# Reshaping a nanobody against ribosomal protein eL30

The starting design is a 123-residue nanobody that sits on its target through all three binding loops, chiefly CDR3. The target is large ribosomal subunit protein eL30 from Thermoprotei. Every structure and binding outcome here comes from a prediction model, not from measurement.

Target sequence: MSSKTVSLDDEIRLLIKTGKVIIGAKRAVRALKIGKAKGVVIADKIPPWIEGDVLYYAKLGGVKVIRYGKTSYELGTTCGKPFPISTIAILDPGESRLLEEGE

Starting binder: QVQLQESGGGLVQAGGSLRLSCTASGRTSSIYFVGWFRQAPGKEREFVATVFLPNSATDYADSVKGRFTISRDNAKNTVYLQMNSLKPEDTAVYYCAADDDVDFPLGDQYDYWGQGTQVTVSS

Here is the predicted structure of the unmutated complex.
């Protein structure tokens, strides 16, 4: 195996390392409401009220929603923590390509 | 809404131990995280330890792993930081912080903060 592809996990790690984020369901919704978020990452199988609020305010603000596809504990692990992370609001993507649209 | 009070700081010789307490009052039923931070003069505030209250999972800064232990007493609404094998570089004001989001607060993104307690480790 001589080549590497950049995974979603790697893009999220790069986001955390080089960008600016807010982590937290309530904090992310607040950032969406005031127009500070440029994108949002949500984990799979999160509580419906969290997902509903995030999707609603992201839609109102025209903000890209990135579905992680794995659980909140798996997202926490990707961010290097033994805690759940359901929602990451992206204030500055840094070197991450998560917010690049269909180029 | 939530008030945090630290106690237990003081002067201690290098190699010694100290236990800090953080007692919460007010609307405490919605708190999911309690953590400790510290700030030495002229330096940025740094993370020390945190506990996720629903399952008691913990995390520590590398500089304190193996020496510090965070624990809790639900009956007293109190979180403790047991500090063993103290070093002069542990000298700082220690702050308790709490958060009412279900998700881990990155860095110092905690909503509630105590006033701090001084820990001084003499060599």
């Amino acid at each position: 195996m001589s080549s590497k592809t950049v995974s979603l996990d790697d893009e999220i790690r790069l986001l955390i390392k080089t960008g600016k984020v807010i982590i937290g369901a309530k904090r992310a919704v607040r950032a969406l409401k005031i127009g500070k978020a440029k994108g949002v990452v949500i984990a799979d199988k999160i509580p419906p009220w969290i997902e509903g609020d995030v999707l609603y305010y992201a839609k109102l603000g025209g903000v890209k929603v990135i579905r992680y596809g794995k659980t909140s504990y798996e997202l926490g692990t990707t961010c290097g923590k033994p805690f759940p992370i359901s929602t990451i609001a992206i204030l500055d993507p840094g070197e991450s390509r998560l917010l690049e649209e269909g180029e | 809404q939530v008030q945090l009070q630290e106690s237990g700081g003081g002067l201690v010789q290098a190699g010694g131990s100290l236990r800090l307490s953080c007692t919460a009052s007010g609307r405490t039923s919605s708190i999911y995280f309690v953590g400790w931070f510290r700030q030495a003069p002229g330096k940025e505030r740094e993370f020390v330890a945190t506990v996720f209250l629903p399952n008691s999972a913990t995390d520590y800064a590398d500089s304190v792993k193996g020496r510090f232990t965070i624990s809790r007493d639900n009956a007293k609404n109190t979180v403790y930081l047991q500090m063993n094998s103290l070093k002069p570089e542990d000298t700082a004001v220690y702050y308790c912080a709490a958060d009412d989001d279900v998700d881990f607060p990155l860095g110092d993104q905690y909503d509630y903060w105590g006033q701090g307690t001084q820990v001084t480790v003499s060599s």

Numbering runs sequentially along each chain, without an antibody scheme.

Binder Phe33, Thr50, Phe52, Ala57 and Phe104 gather around target Phe83. Binder Asp101 and Asp103 hydrogen-bond to the target backbone at residues 25–27, and Asp103 also reaches target Ser86 and Thr87. Binder Asp59, Asp99 and Asp111 form salt bridges with target Lys81, Arg27 and Arg30, respectively.

Each step changes the binder and is compared with the running best, initially this design.

## Step 1. What comes of Val102 to Leu and Asp103 to Asn?

The prediction is about level, so the starting design stays. Leu102, like valine, only grazes the target. Asn103 keeps the hydrogen bonds to target Ser86 and Thr87 but loses those to Ala25 and Arg27. A neutral amide can apparently do much of the aspartate's job in this pose.

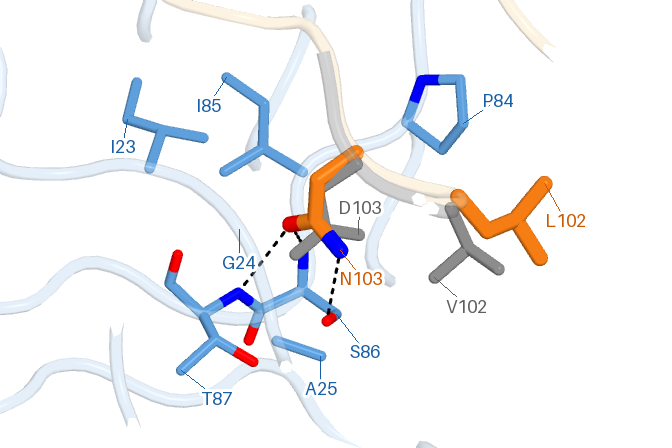
Val102 to Leu and Asp103 to Asn near target Ala25, Pro84 and Ser86, with old side chains gray, new ones orange and target residues blue. Here and below, any dashes link polar atoms that lie close in one sampled model; the description keeps to bonds found in a majority of the models.

## Step 2. How do Val102 to Glu and Asp111 to Glu fare?

This pair comes out ahead in the prediction and becomes the running best. Glu111 preserves the salt bridge to target Arg30, while Glu102 merely brushes target Pro84. Extra negative charge may suit this basic surface, but the contacts do not explain the gain.

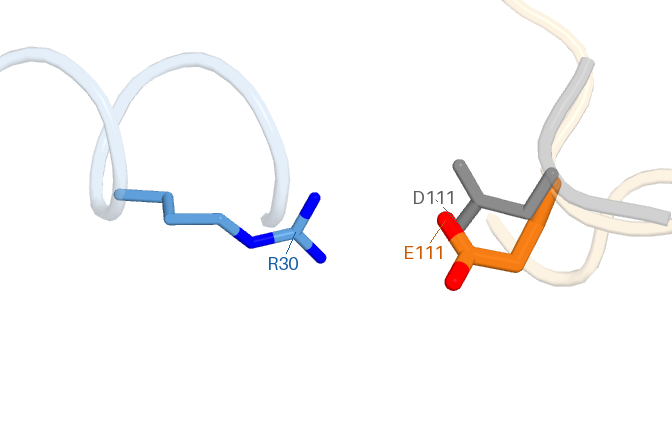
Asp111 to Glu beside target Arg30.

## Step 3. What follows from Asp101 to Tyr and Phe104 to Ile?

The variant is far less likely to bind, by the model, which finds no reliable placement for it. Asp101 had hydrogen-bonded to the backbone of target Ala25, Lys26 and Arg27, and Phe104 had rested against target Lys81 and Phe83. Losing either the compact carboxylate or the flat ring could be responsible.

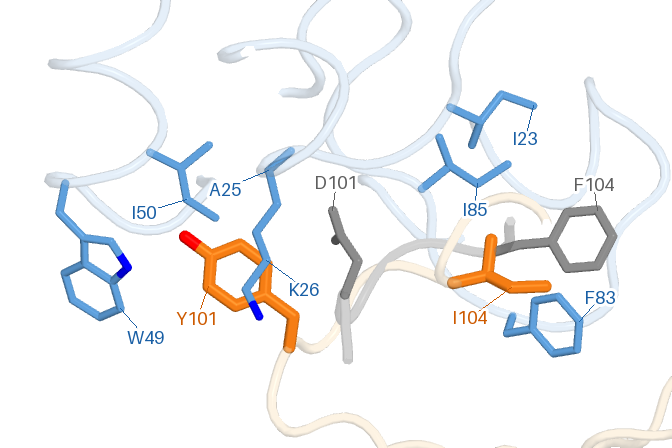
Asp101 to Tyr and Phe104 to Ile near target Ala25, Lys26 and Phe83.

## Step 4. What about Asp101 to Glu, Phe104 to Pro and Leu106 to Arg?

Together they are predicted to diminish binding. Glu101 retains most of the aspartate's contacts. Pro104 lies against target Phe83 and Ile85 but loses the backbone hydrogen bond to target Pro84, as expected of a residue without a backbone NH. Arg106 contacts target Val21 instead of Ile23 and adds positive charge near a basic surface.

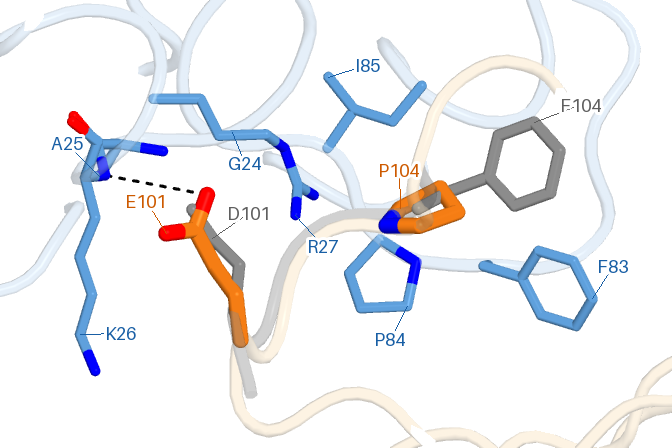
Asp101 to Glu and Phe104 to Pro with target Ala25, Lys26, Phe83 and Pro84.

## Step 5. Where do Asp101 to Leu, Glu102 to Tyr and Gln109 to Val lead?

The design falls behind in the prediction. Tyr102 gains a hydrogen bond to target Tyr73. However, Leu101 gives up the bonds to the backbone of target residues 25–27, and Val109 those to target Val21 and Ile23. Neither nonpolar side chain can hydrogen-bond, and the losses may outweigh the gain.

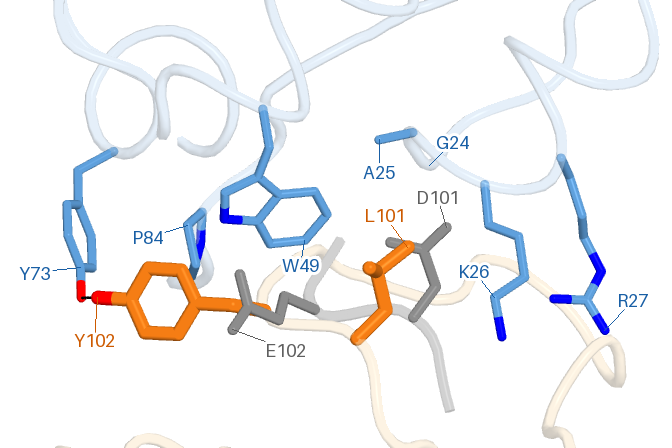
Asp101 to Leu and Glu102 to Tyr with target Ala25, Lys26, Tyr73 and Pro84.

## Step 6. What is the effect of Phe33 to Met and Asp101 to Thr?

The result is far inferior by the score, with no trustworthy bound arrangement. Methionine replaces a ring that lay against target Phe83, and threonine removes the charge beside target Lys26 and Arg27. Their effects cannot be separated.

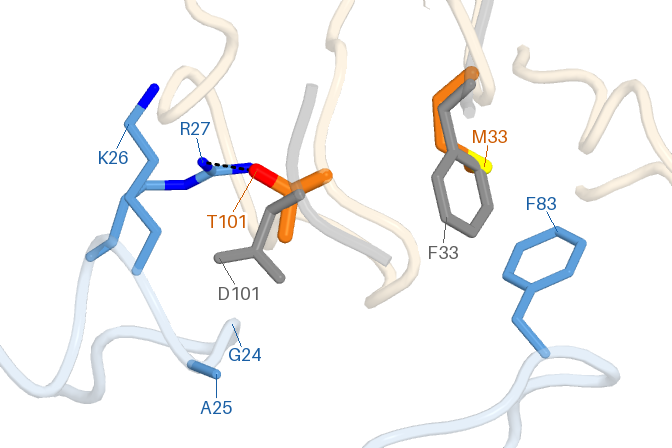
Phe33 to Met and Asp101 to Thr with target Phe83 and residues 24–27.

## Step 7. How do Phe33 to Tyr, Leu106 to Ser and Gln109 to Gly turn out?

These changes are predicted to boost binding, and all are carried forward. Tyr33 keeps a ring against target Phe83. Ser106 stays against target Ile23 and adds hydrogen bonds to its backbone and to target Arg27. Gly109 gives up glutamine's contacts and bonds through its backbone to target Lys26.

Elsewhere, binder Glu102 gains a hydrogen bond to target Tyr73, and binder Asp99 switches its salt bridge from target Arg27 to Lys26. Smaller side chains may let CDR3 settle differently, though no single change can be credited.

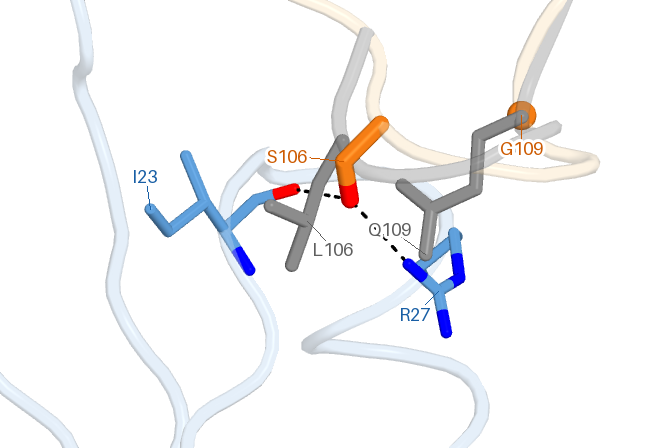
Leu106 to Ser and Gln109 to Gly near target Ile23 and Arg27, with the old binder laid onto the new pose.

## Step 8. What happens with Glu102 to Thr and Ser106 to Trp?

This variant comes out far behind in the prediction. The shorter Thr102 loses the bond to target Tyr73. Trp106 spreads across target Ile16, Ile23, Cys79 and Lys81, while serine's hydrogen bonds disappear and binder Phe104 loses contact with target Ile23. The bulky ring may be displacing the loop.

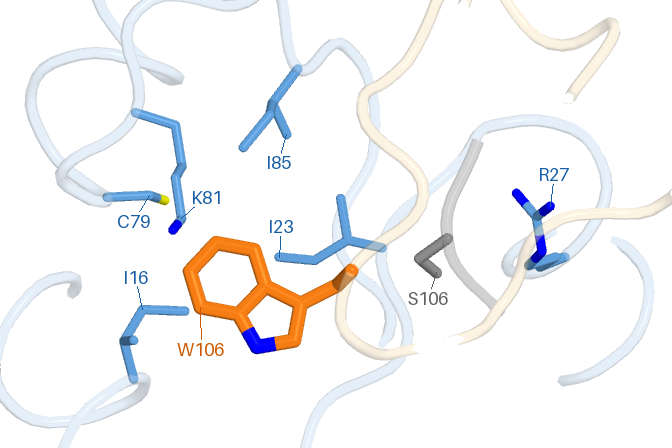
Ser106 to Trp among target Ile16, Ile23, Arg27, Cys79 and Lys81.

## Step 9. What do Tyr33 to Trp and Asp103 to Val bring?

They make binding less likely, by the model. Trp33 still meets target Phe83, although binder Thr50 no longer does. Val103 rests against target Pro47 and Ser86 without the aspartate's hydrogen bonds to Ala25 and Ser86, suggesting that this spot prefers a polar group.

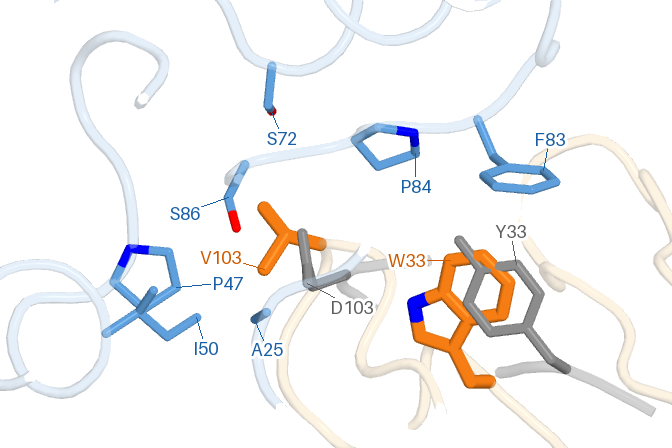
Tyr33 to Trp and Asp103 to Val with target Ala25, Pro47, Phe83 and Ser86.

## Step 10. How does the binder take Asp103 to Asn and Phe104 to Asn?

Predicted binding drops sharply, and the model cannot place the binder with confidence. Phe104 had covered target Ile23, Phe83 and Ile85, a nonpolar patch ill suited to a small amide. Asn103 was tolerated in step 1, so suspicion falls on position 104, although the loop has since shifted.

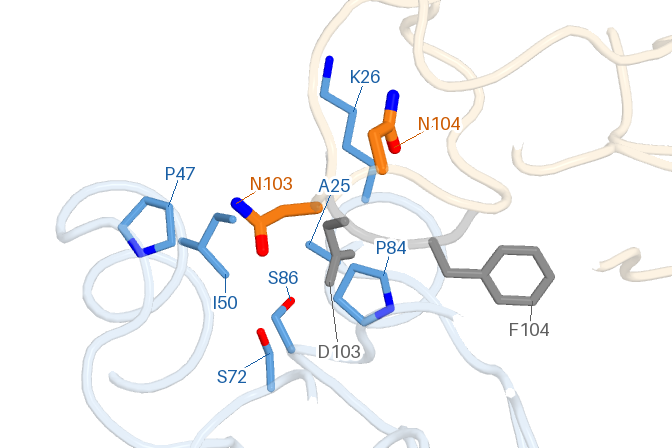
Asp103 to Asn and Phe104 to Asn near target Ala25, Pro84 and Ser86.

## Step 11. What results from Phe52 to Met and Asp103 to Tyr?

The pair is far inferior by the score and yields no dependable pose. Phe52 had lain against target Tyr73, Phe83 and Pro84, rings that suit an aromatic partner. Tyrosine may also be too large for the place where Asp103 bonded to target Ala25 and Ser86.

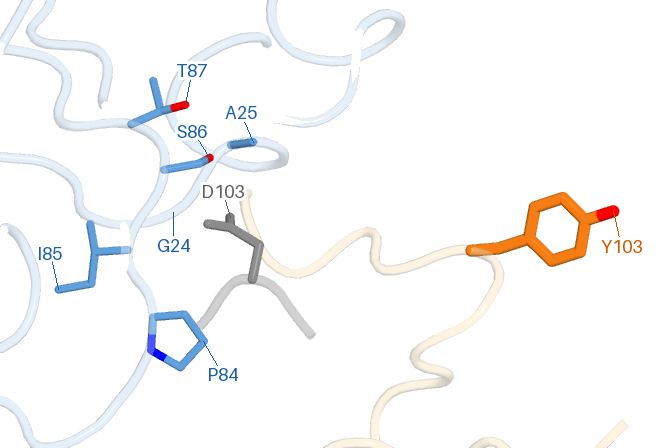
Asp103 to Tyr near target Ala25 and Ser86, with the variant laid onto the earlier design's pose.

## Step 12. What about Phe52 to Ile and Phe104 to Tyr?

The design lands far behind in the prediction, without a convincing docked position. Isoleucine removes the ring that met target Tyr73, Phe83 and Pro84. Tyrosine keeps a ring at 104 but brings a hydroxyl to the nonpolar patch around target Ile23 and Ile85. Either could be costly.

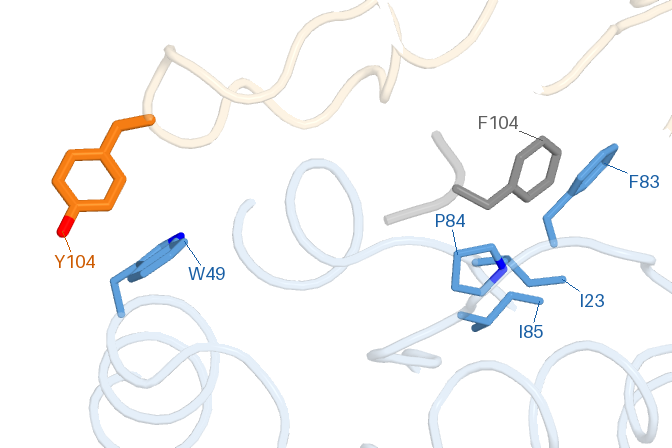
Phe104 to Tyr near target Ile23, Phe83 and Ile85, with the variant laid onto the earlier design's pose.

## Step 13. How do Asp103 to Asn and Phe104 to Met compare?

They are predicted to diminish binding greatly. Asn103 touches target Ser86 but loses the aspartate's hydrogen bonds. Met104 holds no lasting contact, giving up both the nonpolar packing and the backbone bond to target Pro84. Hydrophobicity alone seems insufficient here, and phenylalanine's shape may matter.

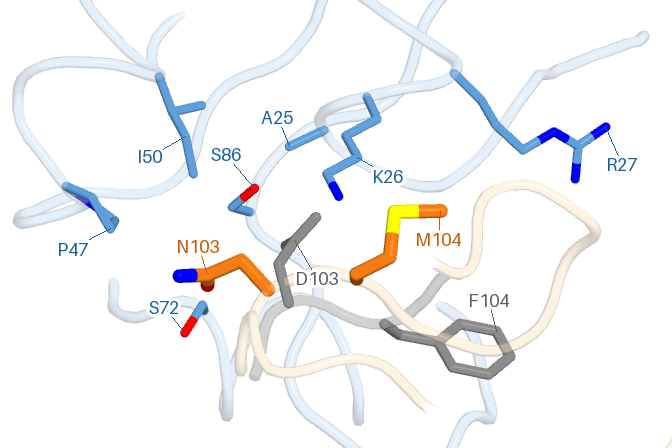
Asp103 to Asn and Phe104 to Met near target Ala25, Lys26 and Ser86.

## Step 14. What comes of Asp101 to Glu and Ser106 to Ala?

The variant is superior by the score and becomes the running best. Asp101 by now only skims target Lys26, and Glu101 does the same. Ala106 stays against target Ile23 but sheds serine's hydrogen bonds, which suggests they were dispensable. The contacts offer no clear reason for the gain.

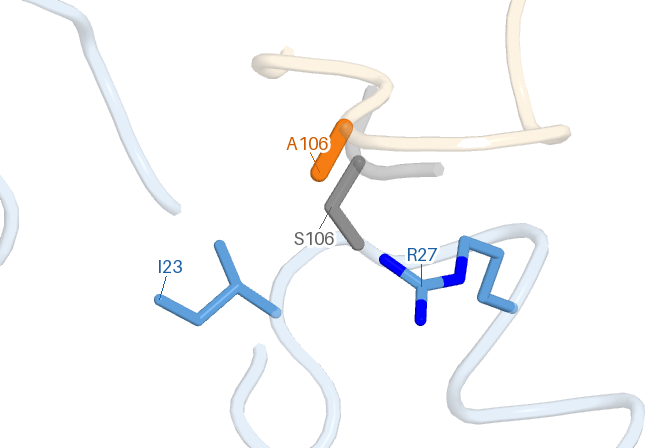
Ser106 to Ala beside target Ile23 and Arg27.

## Step 15. Where do Glu102 to Asp and Gly107 to Arg lead?

Binding becomes much less likely, by the model. Asp102 keeps the charge but, one carbon shorter, loses the bond to target Tyr73 and most contact with Pro84. Gly107 had lightly touched target Arg27, whereas Arg107 finds no stable partner. Lost reach, charge repulsion or reduced loop flexibility could each contribute.

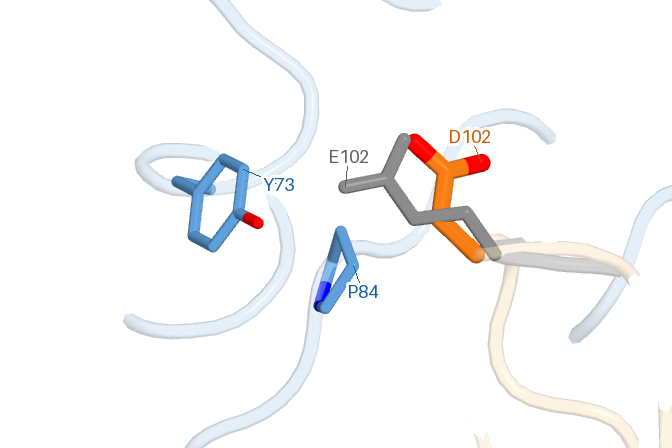
Glu102 to Asp with target Tyr73 and Pro84.

## Step 16. What follows from Ala57 to Ile and Thr58 to Ile?

The prediction is essentially unchanged, and the running best stays. Ile57 rests on target Pro82 as alanine did, and Ile58, like threonine, hardly reaches target Phe83. Extra nonpolar bulk seems to add little at this edge.

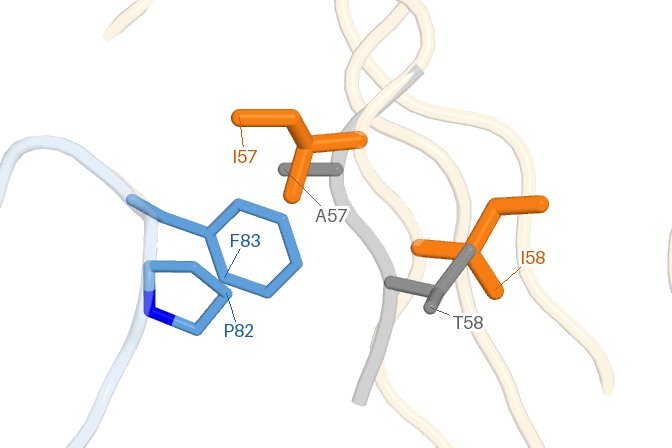
Ala57 to Ile and Thr58 to Ile beside target Pro82 and Phe83.

## The final design

The best design overall comes from step 14. It is far ahead of the start in the prediction, with a confidently modelled interface. It carries Phe33 to Tyr, Asp101 to Glu, Val102 to Glu, Leu106 to Ala, Gln109 to Gly and Asp111 to Glu.

Final binder: QVQLQESGGGLVQAGGSLRLSCTASGRTSSIYYVGWFRQAPGKEREFVATVFLPNSATDYADSVKGRFTISRDNAKNTVYLQMNSLKPEDTAVYYCAADDEEDFPAGDGYEYWGQGTQVTVSS

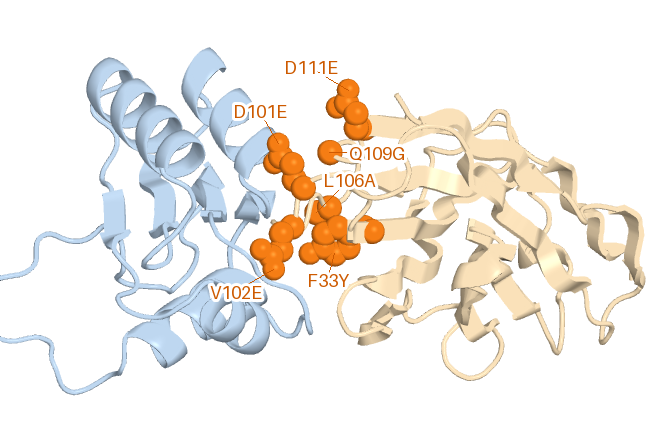
The final complex, with the target pale blue, the binder pale orange and side chains that differ from the start as orange spheres.

## What this target wants

Because changes came in groups, preferences at single positions are inferences.

The predictions favor aromatic rings around target Phe83: Tyr or Phe at binder 33, and Phe at 52 and 104. Binder Phe104 also contacts target Ile85 and hydrogen-bonds to the backbone of Pro84. Every variant replacing Phe52 or Phe104 falls behind.

They also favor an acidic CDR3. Binder Asp103 bonds to target Ala25 and Ser86, Glu102 has the length to reach target Tyr73, and position 101 does best as Asp or Glu. In the final model, binder Asp99 pairs with target Lys26, and binder Asp108 with target Arg27 and Arg30. In CDR2, Asp59 pairs with target Lys81.

Small residues are favored at binder 106, against target Ile23, and at 109, whose backbone bonds to target Lys26. The predictions argue against arginine at binder 106 or 107, tryptophan at 106, a shortened side chain at 102, and nonpolar or bulky replacements for Asp103.